A nanobody against a transglycosylase SLT domain protein

The surface this binder covered was mostly helical: one face of a helix, where leucine and alanine sat among charged and polar side chains, together with the loop leading into it and part of a second helix. It belonged to a transglycosylase SLT domain-containing protein from Pseudomonadota. All structures and binding effects here were computed, and none was measured.

The target sequence: MDLRHGTRTILGPLAFALFVAAGCTTQAPSAPIQALDSRALDIEARKNDVLRQLSECESGGTGESDRPIYGGRGAYVGRFQFSPRTVIGFVRDRDGRDLSYREAVALAHDHQQAAALAKYAIFERDAVSHWPLCNRKLGLDQQVAAIKSM

The starting binder, a 125-residue nanobody: DVQLVESGGGSVQAGGSLRLSCAASGKTKRTWFWGWFRQAPGKEREGVAAGDNFGGYSYYADSVKGRFTVSLDNAENTVYLQMNSLKPEDTALYYCAALIKIKPNGYFSEFKWYWGQGTQVTVSS

Numbering ran sequentially along each chain, without an antibody scheme. At the start, the binder's CDR1 lay over target L41 to R52, CDR2 reached across to target H111, Q112 and A115, and CDR3 followed the first helix from target S38 to D49. Framework residues met target L36 and D37. Each trial mutated the best binder so far, which we will call the baseline.

1. D52W, in CDR2, was predicted to be a large step backward from the baseline in binding. The aspartate had only grazed target N48, whereas the tryptophan lay against target L41, E44 and A45. But the binder shifted, its W32 lost target A45, and its F33 lost target E44 and A45. The big ring probably crowded its own neighbours off the helix.

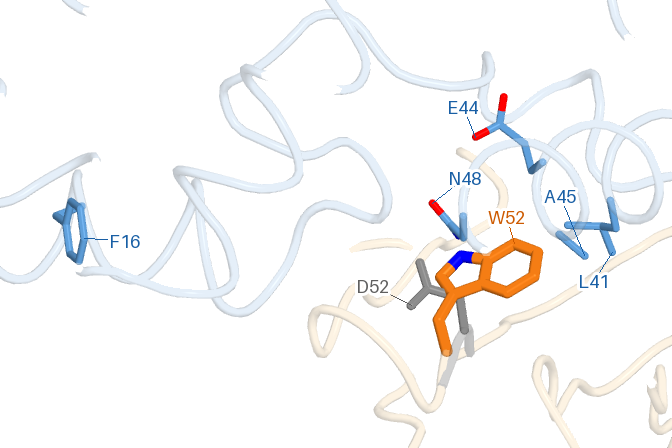
D52W near target L41, E44, A45 and N48, with the old side chain gray, the new one orange and target residues blue. These views use one predicted model apiece and draw its polar contacts as dashes; the text follows the consensus of the predictions, so the two can differ.

2. As for Y59M+L99F, this binder was predicted to bind more loosely. In CDR2, the methionine traded the tyrosine's contacts with target A31 and I33 for L36 and L41. In CDR3, the phenylalanine kept the leucine's partners, target D42 and A45. The pose moved, loosening the hold of binder W32 and F33 on the helix, and we could not tell which mutation was responsible.

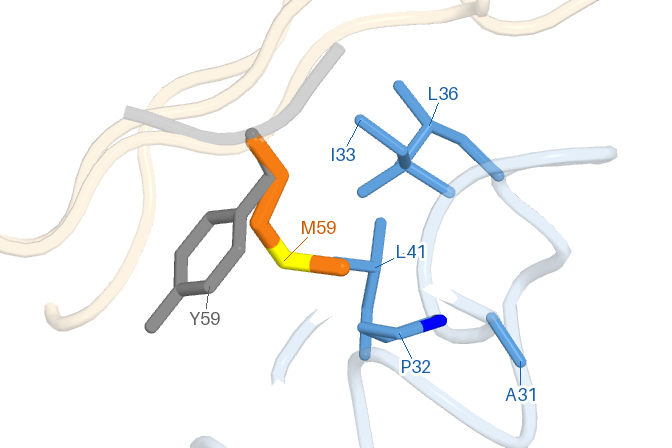
Y59M with target A31, I33, L36 and L41.

3. With Y59W, the modelled grip on the target was far worse. The tryptophan kept target A31 and exchanged I33 for A35 and L36. As the binder shifted, its G47 and W113 lost their hydrogen bonds to the backbone of target L36 and S38. Fitting the wider ring against this loop may have cost those anchors.

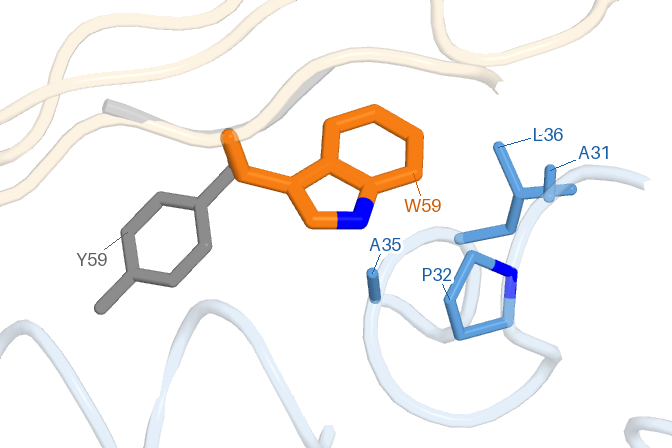
Y59W with target A31, A35 and L36, the old binder laid onto the new pose.

4. The L99K variant's predicted binding fell far below the baseline's. The leucine had rested on target D42 and A45, but the variant yielded no reliable pose, so there were no new contacts to read. Lysine might seem a natural partner for an aspartate; one possible explanation is that this spot needed a nonpolar cover for the alanine and could not accommodate a charge.

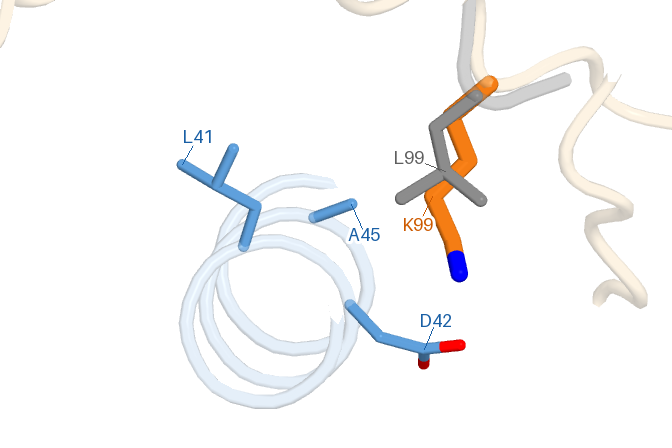
L99K near target L41, D42 and A45, the variant laid onto the earlier design's pose.

5. In terms of predicted binding, G55L+Y57H, both in CDR2, was an improvement and became the baseline. The leucine kept the glycine's backbone hydrogen bond to target Q112 and added contact with target A115 and A116. The histidine gave up the tyrosine's contact with Q112 and found no lasting partner. In the shifted pose, binder D52 gained a hydrogen bond to target N48, while binder F54 lost its backbone bond to target H111. Covering the alanines with leucine was a plausible source of the gain, though neither mutation was tried alone.

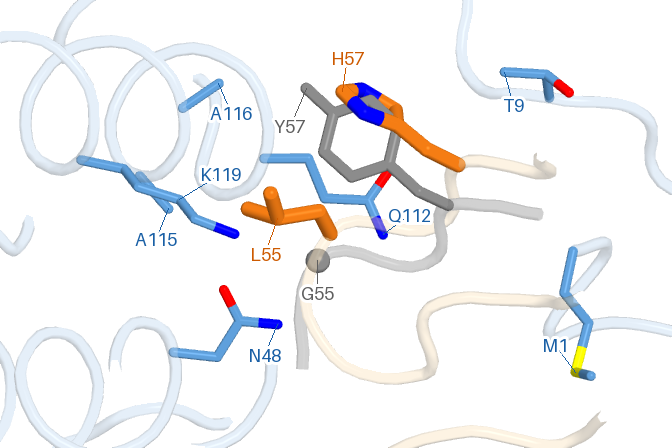
G55L+Y57H with target N48, Q112, A115 and A116.

6. Turning to Y107K+F111P in CDR3, we saw a binder expected to hold the target more loosely. Binder Y107 had hydrogen-bonded to target Q142, and the lysine made no persistent contact. Binder F111 had leaned on target A45 and R46, whereas the proline made a backbone hydrogen bond to R46. The binder took a different pose altogether, so the loss could not be assigned to either missing ring.

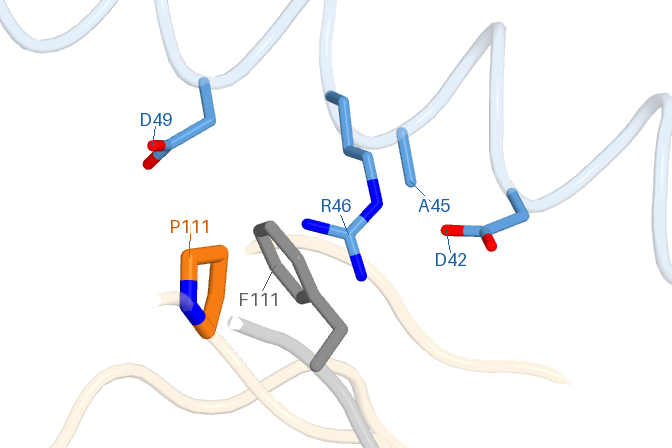
F111P with target D42, A45, R46 and D49.

7. With F54T, in CDR2, the computed grip was much worse. The phenylalanine had spanned both helices, touching target N48, L51 and R52 on one and H111 and A115 on the other. Threonine reached only N48 and R52. Small contacts gained elsewhere did not compensate, which suggested that a large nonpolar side chain was needed to fill the space between the helices.

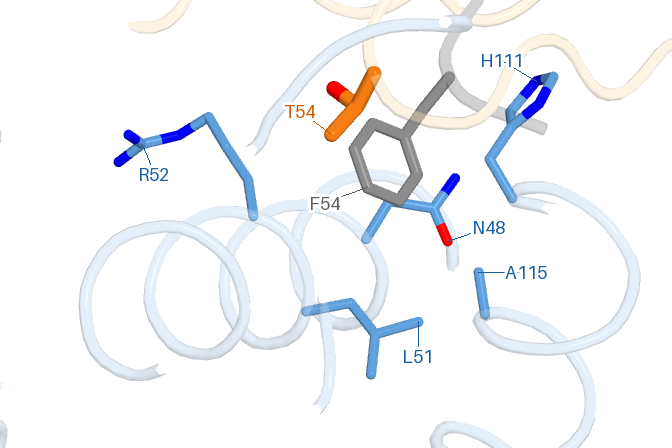
F54T with target N48, L51, R52, H111 and A115.

8. The D52F+F108L variant underperformed the baseline by a wide margin in predicted binding. At binder position 52, a hydrogen bond to target N48 gave way to ring contacts with target E44 and A45. In CDR3, F108 had merely brushed target Q143, and the leucine had no stable contact. Binder W32 and F33 again lost contacts on the helix. The resemblance to D52W made position 52 the likelier culprit, although the pair did not prove it.

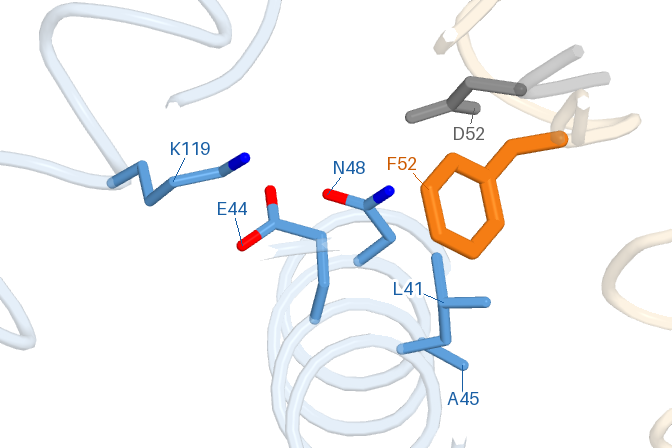
D52F with target L41, E44, A45 and N48.

9. W32Y, in CDR1, improved on the baseline in predicted binding and was carried forward. The tryptophan had lain across target A45, N48, D49 and R52. Tyrosine still covered A45, N48 and D49, and now hydrogen-bonded to D49 and R52. Its hydroxyl can both donate and accept, which probably suited this neighbouring acid and base. With the accompanying shift, binder F111 gained contact with target D49, while binder S109 lost a hydrogen bond to it.

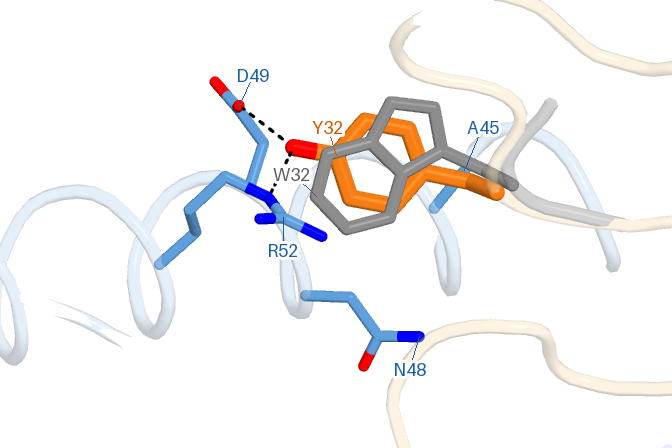
W32Y with target A45, N48, D49 and R52.

10. As for D52R, the prediction was far looser binding. The arginine gave up the hydrogen bond to target N48 and formed a salt bridge with target E64, while the binder moved and its F54 lost target H111. Every replacement tried here was larger than aspartate, and each variant fared badly, so the site seemed to call for a short polar side chain.

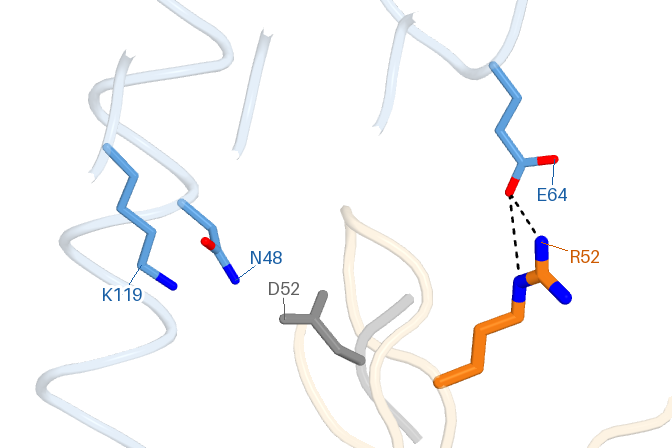
D52R with target N48, E64 and K119.

11. With L99I, the binder was predicted to grip about as well as before, and the baseline stayed. Isoleucine touched target D42 and A45 just as leucine had. Set beside L99K, this suggested that a nonpolar side chain of this size mattered more than where it branched.

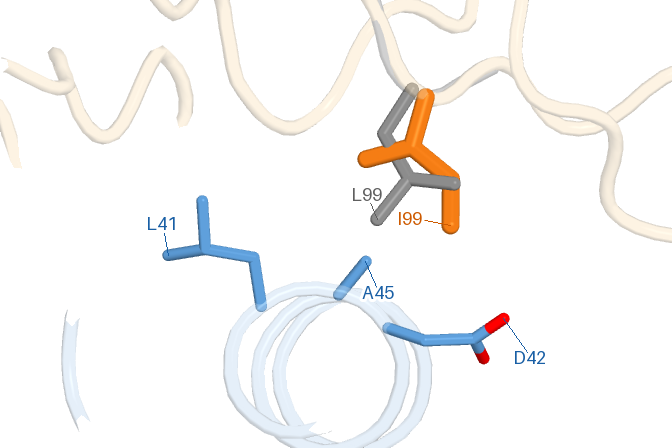
L99I with target L41, D42 and A45, the old binder laid onto the new pose.

12. The Y59R variant's computed binding roughly matched the baseline's, and it was not adopted. The tyrosine had by now settled against target I33 and L36. Arginine kept L36 and formed a salt bridge with target E44, but came close to the like charge of target K119, and binder G47 lost its backbone bond to L36. The gains and costs may have cancelled.

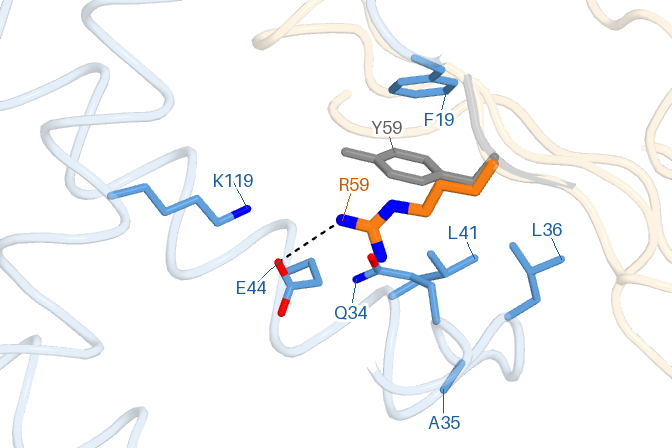
Y59R with target L36, E44 and K119, the old binder laid onto the new pose.

13. For predicted binding, Y32S+W113R was a long step backward. Serine scarcely reached target A45 and lost the tyrosine's hydrogen bonds to target D49 and R52. At the end of CDR3, arginine kept the tryptophan's bond to the backbone of target S38 and added a salt bridge with target D42, but no longer covered S38 and L41. The new charge pair apparently could not offset losing both rings, whose separate costs remained unknown.

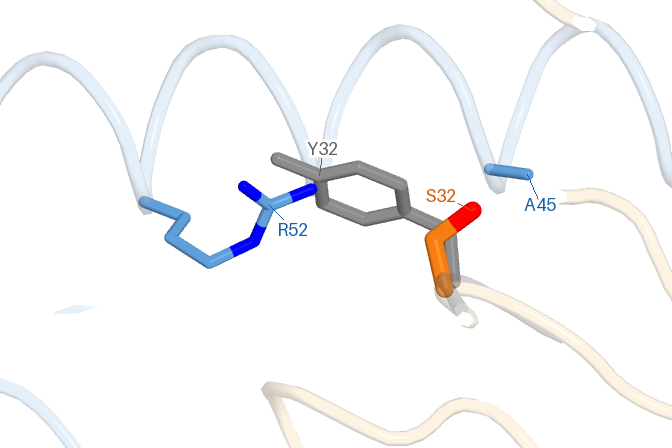
Y32S with target A45 and R52, the old binder laid onto the new pose.

14. Regarding L55N+W113N, the modelled binder held the target more loosely. Binder L55 had sat on target A115, while its replacement only skimmed target Q112. The asparagine at 113 kept none of the tryptophan's contacts with target S38 and L41, and binder G47 lost its bond to target L36. Both mutations put a small polar amide where a hydrophobic side chain had been, and either could have caused the decline.

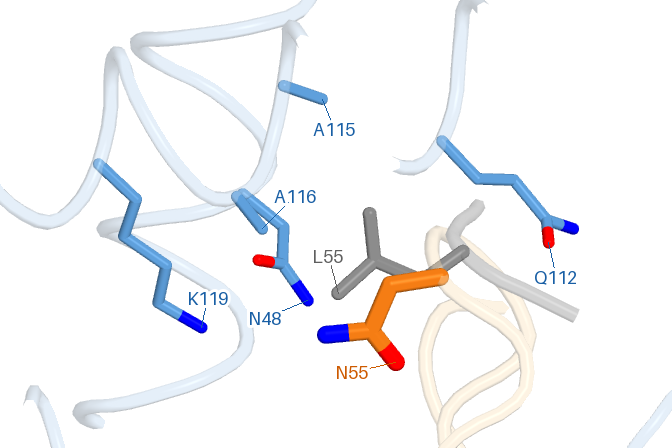
L55N with target Q112, A115 and A116.

15. With Y32W+K101R, the predicted grip was worse. Restoring the tryptophan removed the hydrogen bonds to target D49 and R52. In CDR3, K101 had formed a salt bridge with target D49, whereas the arginine lay against target R52, positive beside positive. Binder L99 also lost its contacts. Trial 9 had already favored tyrosine at 32, so the reversal probably explained some of the loss, leaving the arginine's share uncertain.

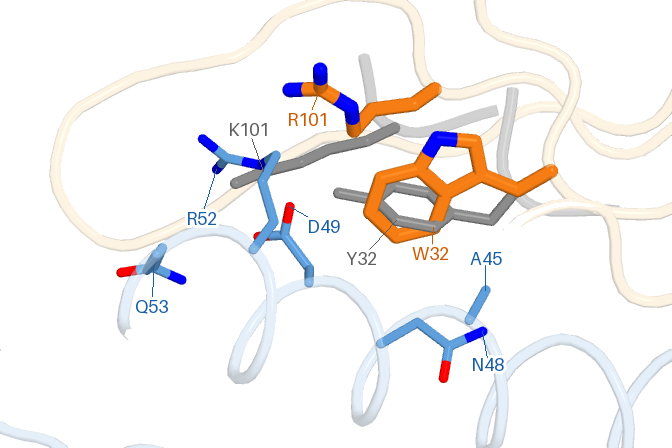
Y32W+K101R with target A45, N48, D49 and R52.

16. The F33S+Y59D variant's expected binding lagged far behind the baseline's. In CDR1, F33 had covered target L41, E44 and A45, but serine hardly met L41 and A45. Aspartate at 59 lost target I33 and only just reached L36, and binder D52 lost its bond to target N48. Both replacements were short and polar, and probably left nonpolar target surface uncovered; their effects were not separated.

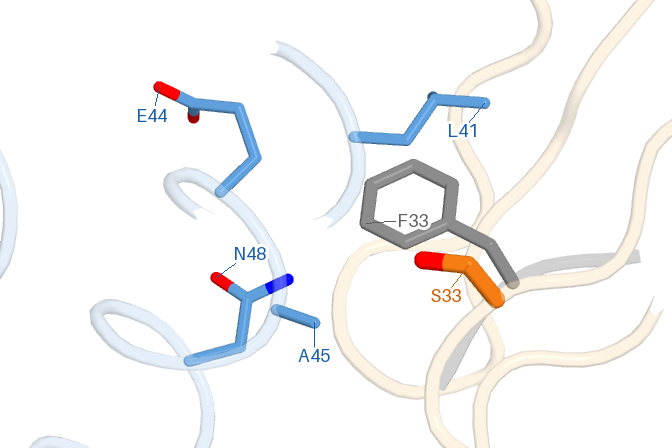
F33S with target L41, E44, A45 and N48.

17. In binding terms, Y32I+L99V was computed to be a major setback. Isoleucine touched target A45 and D49 but could not make the tyrosine's hydrogen bonds. Valine, a carbon shorter than leucine, lost target D42 and made only glancing contact with A45. Binder F111 also slipped off target A45. Thinner coverage of the helix was a reasonable explanation, without singling out either mutation.

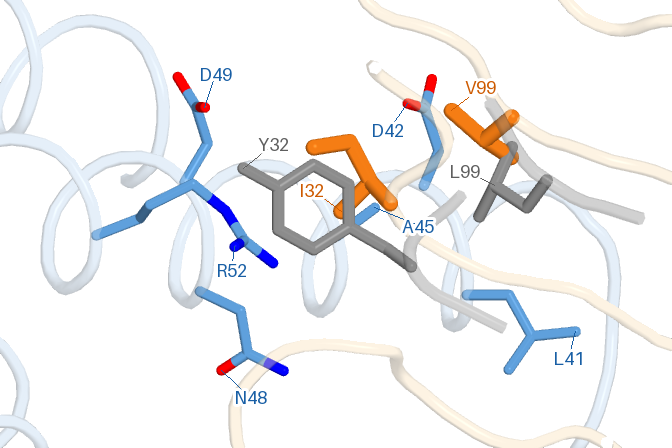
Y32I+L99V with target D42, A45, N48, D49 and R52.

The best design overall was the baseline from trial 9, carrying W32Y+G55L+Y57H. It was predicted to bind far better than the starting nanobody, and its interface was modelled with confidence.

The final sequence: DVQLVESGGGSVQAGGSLRLSCAASGKTKRTYFWGWFRQAPGKEREGVAAGDNFLGHSYYADSVKGRFTVSLDNAENTVYLQMNSLKPEDTALYYCAALIKIKPNGYFSEFKWYWGQGTQVTVSS

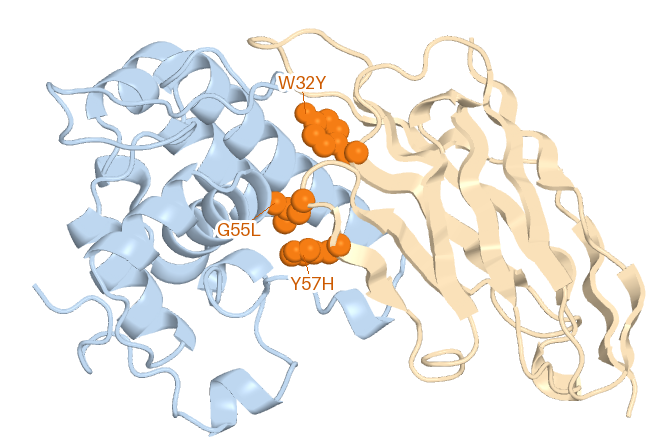
The whole final complex, with the target pale blue, the binder pale orange and the side chains that differ from the start as orange spheres.

So what did this target want from a binder? The predictions favored nonpolar cover over the helix, with hydrogen bonds alongside. The clearest cases were an aromatic ring at binder 54 between the helices, tyrosine at 32 bonding to target D49 and R52, a short polar aspartate at 52 facing target N48, and leucine or isoleucine at 99 over target A45. Paired mutations gave softer support to binder L55 on target A115, F33 and W113 on target L41, F111 on target A45 and R46, and K101 opposite target D49. Binder position 59 accepted tyrosine or arginine.

The predictions argued against large side chains at binder 52, tryptophan at 59, lysine at 99, and shrinking the aromatic residues that covered the helix. New salt bridges never brought a predicted gain here, and each came at the price of contacts the binder already had.